Researcher: The target is a PRD domain-containing protein from Pasteurellaceae: MQRFEILYQAKMIDKPVLHLISQLRQQLLQSGIDCKMSQVEMLLTHLAMALMRIRQNNIETVGLDAQSMQEIQSSEVYPQLLAYHHNMLALIQAEFPDLVIPESENSYLIANWYSLSLIRADCFKPIVLS

The starting nanobody, numbered sequentially along its chain, is: QVQLVESGGGLVQAGGSLRLSCAASGYLGNILDIGWYRQAPGKERELVAGIILAVGTAYYADSVKGRFTISRDNAKNTVYLQMNSLKPEDTAVYYCAAIDFVRPDKDYWGQGTQVTVSS

In silico complex, binder last:
């Protein structure tokens, strides 16, 4: 969390984004994903900066290329990846009810989950209901 | 594009010190921070310390706080990690990384430098 506190003090992110990052971090810990992992830090950082871009109407207009997106969508991990992604979108919607996530930005958020799955595929295997 | 080259690793006794260097080359205008990460055998790669480039403020993992100091020489585009009071549990491959403001495919990693702390 120290990175995000510094970003907040520097006014590079605001308090709603800081709160959302803290909530997602706690949910990942509860799901058994260690937030000390470098790729979790990267995922949370990219999310925080994406939310600020979208809310400031300064979006990334070019999304992930179609071949890369198709590769992600056809992967064995995609169903669980989508579950993590949709849970994150629910947190975003709760914090910012009227925010629309452009597809270009959405594609990079999905790519962040995919990058995590390449390192910890065990966390993206089909979940047995508990 | 950005290239990162680590140096300064080696073998040191517990209680000793090492200074790691991360030389950055290329365009850094889209880079949010530069930081040090480490991966011990059988463990996940984890954050050690970093600097937010826009403000020059450093941050540290709890396990190294008070022992490690990260600093930046803007003239050389180089980030240093001064590691003091080293413990055997600090043994790892240390990676430098630069995080892009936007794109995960533009996060840059060095090849790593080995730090071994003997008891």
């Amino acid at each position: 969390m120290q990175r995000f506190e510094i970003l907040y003090q520097a006014k590079m992110i605001d308090k709603p984004v800081l709160h959302l990052i803290s909530q997602l971090r706690q949910q990942l810990l509860q799901s058994g994903i260690d937030c000390k992992m470098s790729q979790v830090e990267m995922l949370l950082t990219h999310l925080a900066m994406a939310l600020m871009r979208i809310r400031q109407n300064n979006i990334e207009t070019v999304g992930l290329d179609a071949q890369s997106m198709q590769e992600i969508q056809s992967s064995e991990v995609y169903p669980q990846l989508l579950a993590y992604h949709h849970n994150m979108l629910a947190l975003i919607q709760a914090e910012f009810p009227d925010l629309v996530i452009p597809e270009s930005e959405n594609s990079y958020l999905i790519a962040n989950w995919y990058s995590l799955s390449l390192i910890r595929a065990d966390c993206f295997k089909p979940i047995v209901l508990s | 594009q950005v290239q990162l080259v680590e140096s300064g690793g080696g073998l040191v006794q517990a209680g000793g010190s090492l200074r790691l260097s991360c030389a950055a080359s290329g365009y850094l205008g889209n880079i949010l921070d530069i930081g040090w990460y480490r991966q011990a055998p059988g463990k996940e790669r984890e954050l050690v310390a970093g600097i937010i480039l826009a403000v020059g403020t450093a941050y540290y993992a709890d396990s190294v706080k008070g022992r490690f100091t990260i600093s930046r020489d803007n003239a050389k585009n180089t980030v240093y990690l001064q590691m003091n009071s080293l413990k055997p549990e600090d043994t790892a491959v240390y990676y430098c990384a630069a995080i892009d403001f936007v794109r995960p495919d533009k996060d840059y990693w060095g090849q790593g430098t080995q730090v071994t702390v003997s008891s």

Modeller: Every structure and outcome here is a computed prediction, and none is a measurement of binding.

Researcher: Can I order A58L without worrying about losing binding?

Modeller: No, binding is predicted to drop. Ala58, in the binder's CDR2, only grazes the target's Ile6. With leucine there, no reliable complex emerges. The larger side chain may disturb the loop, but that faint contact does not explain the loss. The starting design remains the baseline.

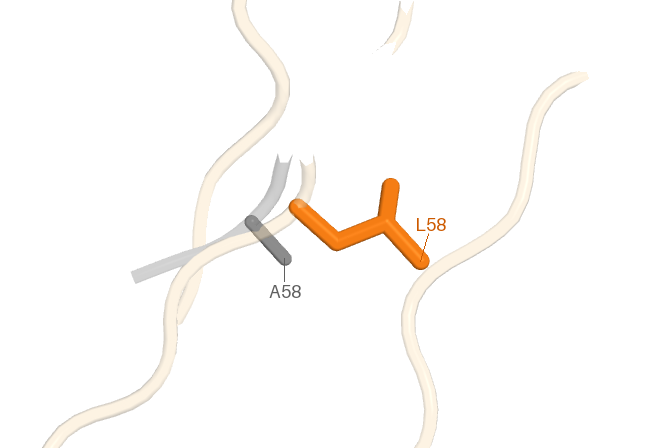
A58L, with the old side chain gray and the new one orange; target residues, blue in the close-ups, are too distant to appear here. Dashes in these pictures mark polar contacts in a single prediction; a bond that most other predictions lack is treated as absent in the text.

Researcher: Summarise the binding consequence of F101R.

Modeller: Enhanced binding is predicted. Phe101, in CDR3, rests against the target's Met12 and Met49 and makes a backbone hydrogen bond to its Arg53. Arginine keeps that bond and gives up the packing. The ring appears dispensable, though the contacts do not show why arginine is better. This candidate becomes the baseline.

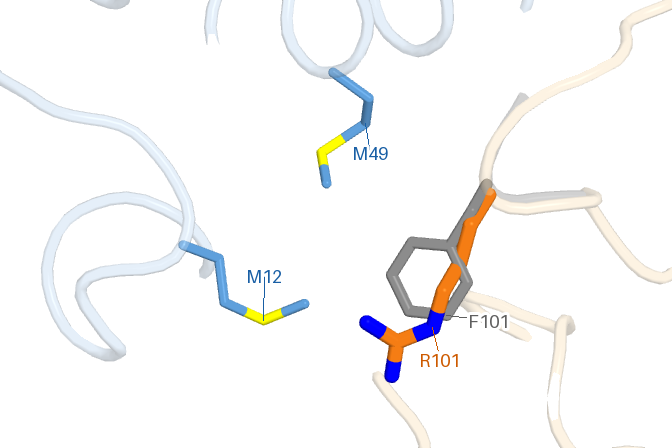
F101R with the target's Met12 and Met49.

Researcher: If we introduce D107Y, should we expect the binder to improve?

Modeller: No, expect a steep decline. Asp107, in CDR3, packs against the target's His46 and hydrogen-bonds to it. Tyrosine bonds to the target's Gln39 instead and lies against Gln39, Met42 and His46, while the backbone of the binder's Asp100 picks up a bond to His46. The broader contact seems a poor trade for a small carboxylate paired with the histidine. We keep Asp107.

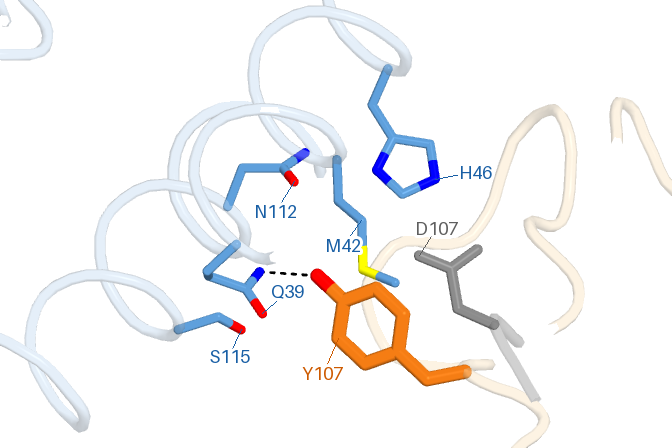
D107Y with the target's Gln39, Met42 and His46.

Researcher: Is R101E+P104L expected to keep, gain or lose binding?

Modeller: It is likely to lose a great deal. Glu101 lacks the backbone bond to the target's Arg53 and only brushes that area. Further along CDR3, Pro104 sits against the target's His46, Tyr108 and Asn112. Leucine shifts to Met42, His46 and Ser115, with a backbone bond to Asn112. The binder's Arg45 and Arg103 also lose their bonds to the target's Ser38 and Tyr108, respectively. Removing the rigid proline may reshape the loop, but neither mutation can be blamed individually, and neither is kept.

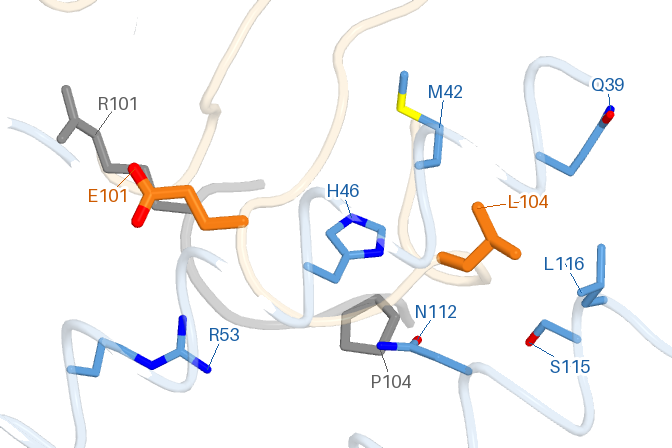
R101E+P104L with target residues including Met42, His46, Arg53, Asn112 and Ser115.

Researcher: Would V102R be safe to order?

Modeller: Yes, predicted binding improves greatly. Val102, in CDR3, simply leans on the target's Arg53 and Glu60. Arginine retains that packing and adds a salt bridge with Glu60, hydrogen bonds to the backbone of the target's Asn58 and Ile59, and a bond from its own backbone to Arg53. The binder's Arg103 now touches Glu60 too. A long, positive hydrogen-bond donor appears to suit this target loop well enough to outweigh the like charge of Arg53 nearby. This is the new baseline.

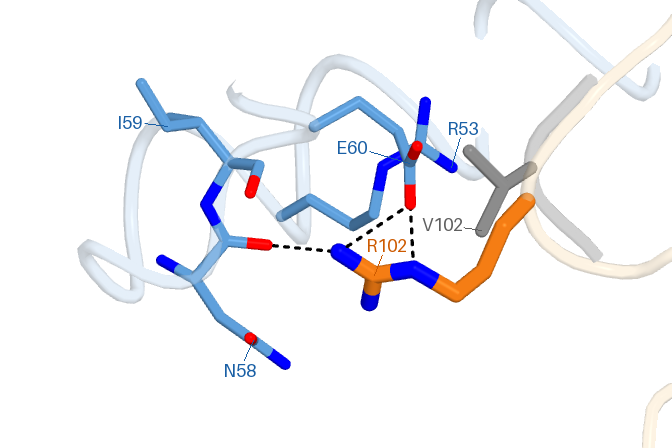
V102R with the target's Arg53, Asn58, Ile59 and Glu60.

Researcher: What is the binding consequence of D107L?

Modeller: Sharply reduced binding is predicted. Leucine packs against the target's Met42 but cannot replace the aspartate's hydrogen bond to His46. Although minor contacts form elsewhere, the binder's framework Leu47 loses its hold on the target's Lys36 and Glu41, and its Pro104 leaves the target's Asn112. Asp107 may help seat the wider interface, and it stays.

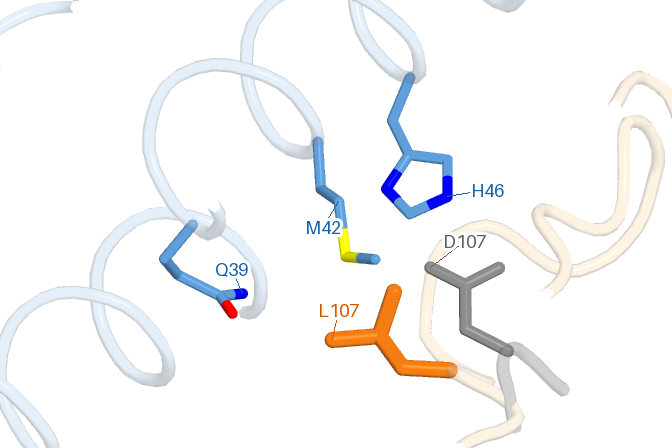
D107L with the target's Gln39, Met42 and His46.

Researcher: Should we expect I99R+R101K to improve the binder?

Modeller: No, expect a large decline. In the baseline's CDR3, Ile99 nestles against the target's Met42, Thr45 and His46, and Arg101 has its backbone bond to the target's Arg53. The candidate yields no dependable binding arrangement. Burying a charge in place of isoleucine is a plausible cause, but the lysine is not tested separately. The baseline stands.

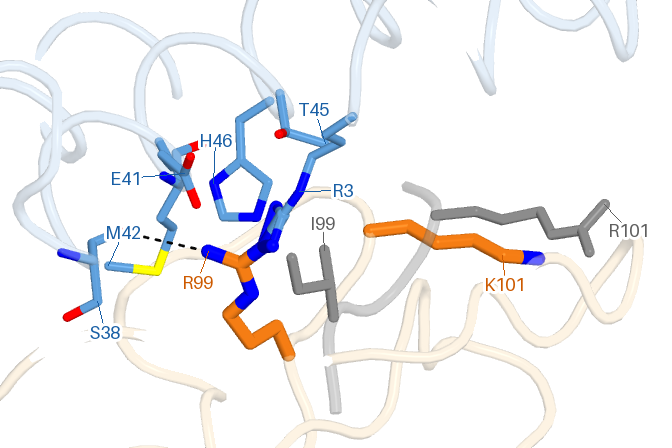
I99R+R101K with target residues including Met42, Thr45 and His46.

Researcher: Would T57S+Y59F keep, gain or lose binding?

Modeller: It is likely to gain. Both positions are in CDR2. Serine touches the target's Ile6 as threonine does. Phenylalanine preserves the tyrosine's packing on the target's Gln2, Arg3 and Ile6, while dropping its hydrogen bond to Arg3. The ring therefore seems to matter more than the hydroxyl, but the contacts neither explain the gain nor assign it to one mutation. Both enter the baseline.

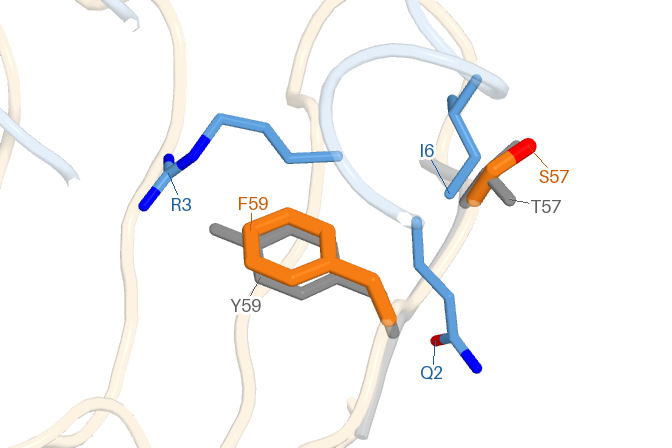
T57S+Y59F with the target's Gln2, Arg3 and Ile6.

Researcher: Can I order A97L without risking binding?

Modeller: Yes, predicted binding improves. Ala97, at the base of CDR3, scarcely reaches the target's Met42, whereas leucine packs against it. The binder's Asp107 also gains contact with Met42 as its Ile99 gives that contact up, and its Arg45 loses a hydrogen bond to the target's Ser38. The larger nonpolar side chain probably fills space beside the methionine. Leu97 is carried forward.

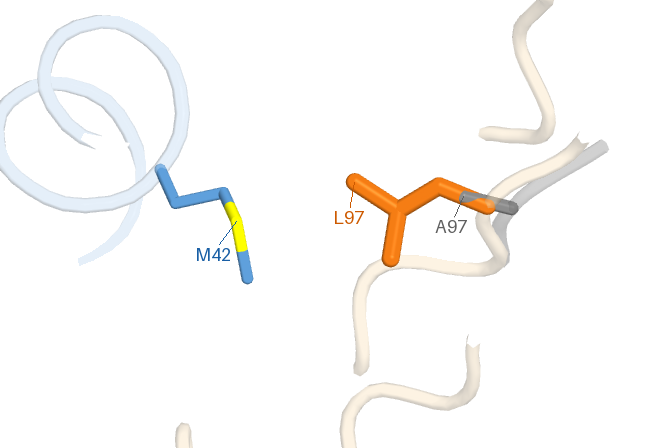
A97L with the target's Met42.

Researcher: Summarise what F59Y+R102Y does to binding.

Modeller: Reduced binding is predicted. Tyr59 restores the hydrogen bond to the target's Arg3. Tyr102 keeps only the backbone bond to the target's Arg53, losing the packing, the Glu60 salt bridge and the bonds to Asn58 and Ile59. The binder's Arg103 loses its own salt bridge with Glu60 as well. Dismantling that network is the likelier cause, though the mutations come together. Neither is adopted.

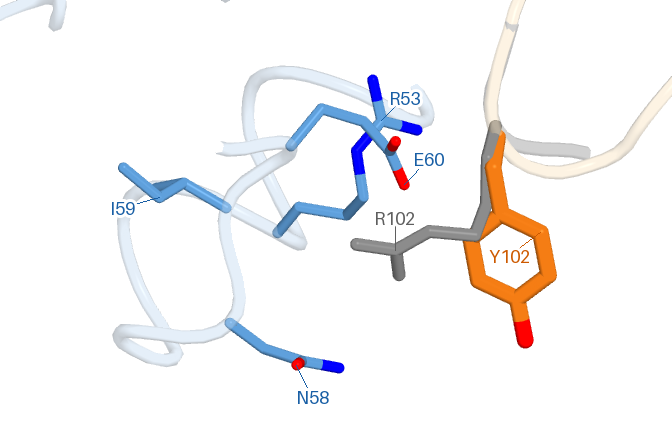
R102Y with the target's Arg53, Asn58, Ile59 and Glu60.

Researcher: If we introduce L32K+A54M, should the binder improve?

Modeller: No, expect a severe decline. Leu32, in CDR1, sits in a hydrophobic patch formed by the target's Leu7, Met12 and Met49, and CDR2's Ala54 just reaches Met12. No trustworthy complex is predicted for the pair. Lysine's charge may be unwelcome in that patch, or methionine may crowd its edge. The baseline is unchanged.

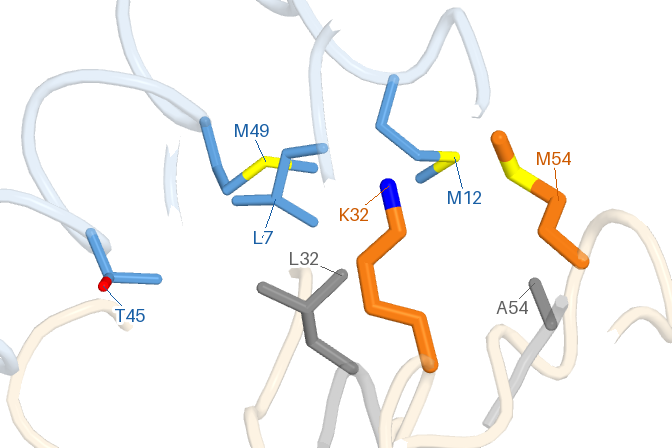
L32K+A54M with the target's Leu7, Met12, Thr45 and Met49.

Researcher: Is D107R expected to keep, gain or lose binding?

Modeller: It is likely to lose binding. Arginine bonds to the target's Gln39 and still touches Met42, but abandons His46. Despite some new CDR3 contacts, the binder's Leu32, Arg45 and Leu97 lose their packing on the target's Leu7, Ser38 and Met42, respectively. Tyrosine, leucine and arginine all forfeit this position's hydrogen bond to His46, which suggests that the bond matters. Asp107 remains.

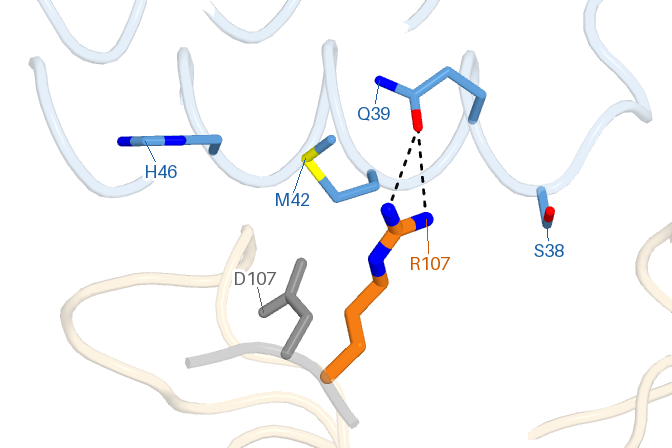
D107R with the target's Ser38, Gln39, Met42 and His46.

Researcher: Could I order F59D+I99V without losing binding?

Modeller: No, predicted binding falls sharply. Asp59 still touches the target's Gln2 and Arg3, but loses Ile6 and forms no salt bridge with Arg3. Val99 contacts the target's His46 just as isoleucine does. Elsewhere, the binder's Tyr37 loses its bond to Arg3, and its Glu46 and Arg103 lose contacts with the target's Lys36 and Glu60, respectively. The missing ring is the more obvious suspect, but valine may contribute. Both mutations are dropped.

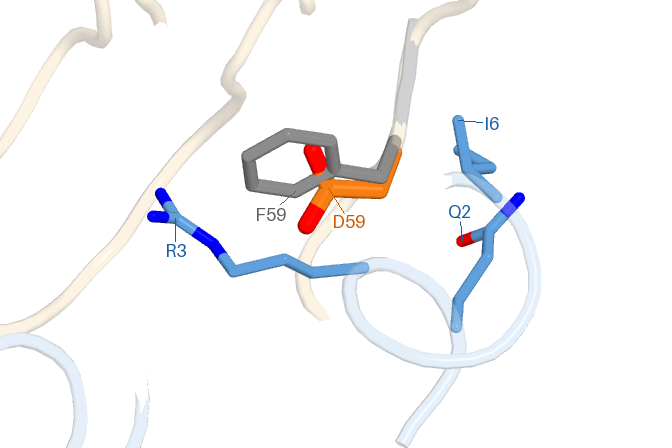
F59D with the target's Gln2, Arg3 and Ile6.

Researcher: What is the consequence of D33W for binding?

Modeller: Greatly reduced binding is predicted. Asp33, in CDR1, forms a salt bridge with the target's Arg3. Tryptophan packs against the target's Ile6 instead, and the nanobody docks differently. The charge pair may fix its orientation, or the bulky ring may not fit. We retain Asp33.

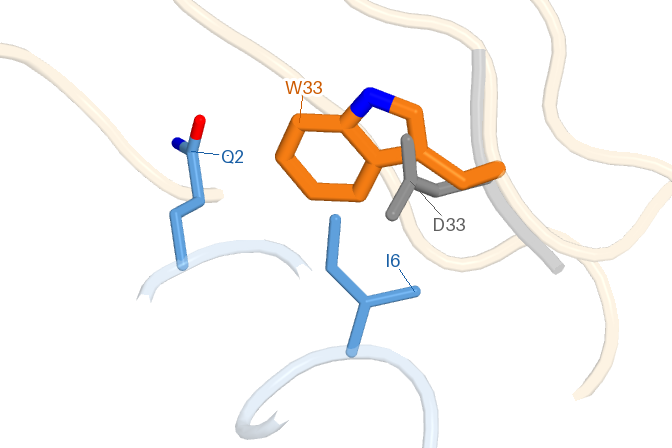
D33W with the target's Gln2 and Ile6, the old binder superimposed on the new pose.

Researcher: Should we expect an improvement from I52P?

Modeller: No, expect a large decline. Ile52, in CDR2, lies against the target's Ile6 and Leu7, and with proline no convincing complex forms. Proline offers less hydrophobic reach and constrains the backbone, either of which could be responsible. Ile52 stays.

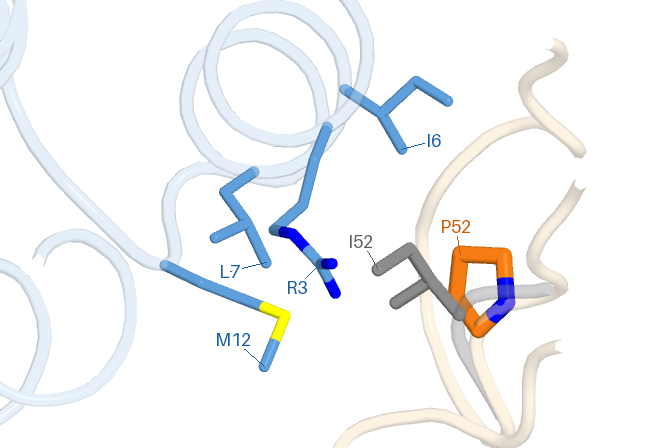
I52P superimposed on the baseline's pose, with the target's Arg3, Ile6, Leu7 and Met12.

Researcher: Which design comes out best overall?

Modeller: The one carrying T57S+Y59F+A97L+F101R+V102R, which is predicted to bind far better than the start and has a confidently modelled interface. Its sequence is: QVQLVESGGGLVQAGGSLRLSCAASGYLGNILDIGWYRQAPGKERELVAGIILAVGSAFYADSVKGRFTISRDNAKNTVYLQMNSLKPEDTAVYYCLAIDRRRPDKDYWGQGTQVTVSS

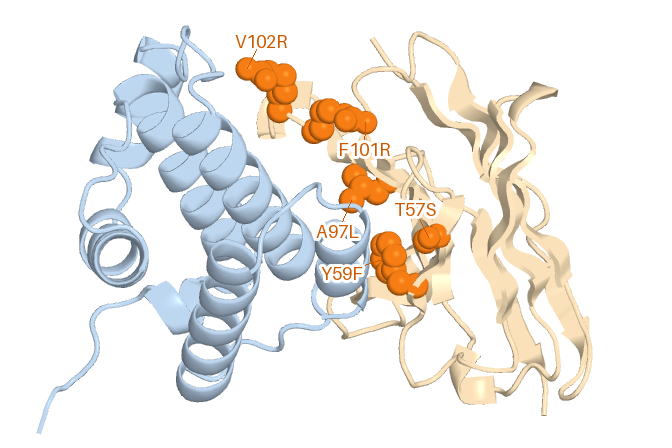
The whole final complex, with the target pale blue, the binder pale orange and side chains that differ from the start as orange spheres.

Researcher: What does this target want from a binder?

Modeller: The predictions favor nonpolar side chains against its hydrophobic surfaces: the binder's Leu32, Ile52 and Phe59 across the target's Ile6, Leu7, Met12 and Met49, Leu97 on Met42, and Ile99 beside His46. They also favor specific polar pairings: Asp33 with the target's Arg3, Asp107 with His46, and Arg102, supported by Arg103, with the loop from Asn58 to Glu60. Arg101 is preferred to phenylalanine, for unclear reasons. The best design also keeps Pro104 against the target's Tyr108 and Asn112, and the backbone bonds from framework Leu47 and Arg45 to the target's Lys36 and Ser38.

The predictions argue against replacing Asp33 or Asp107 with larger residues, leucine at binder position 58, and proline at 52. Less certainly, since those mutations come in pairs, they argue against charges at 32, 59 or 99 and against giving up Arg102 or Pro104.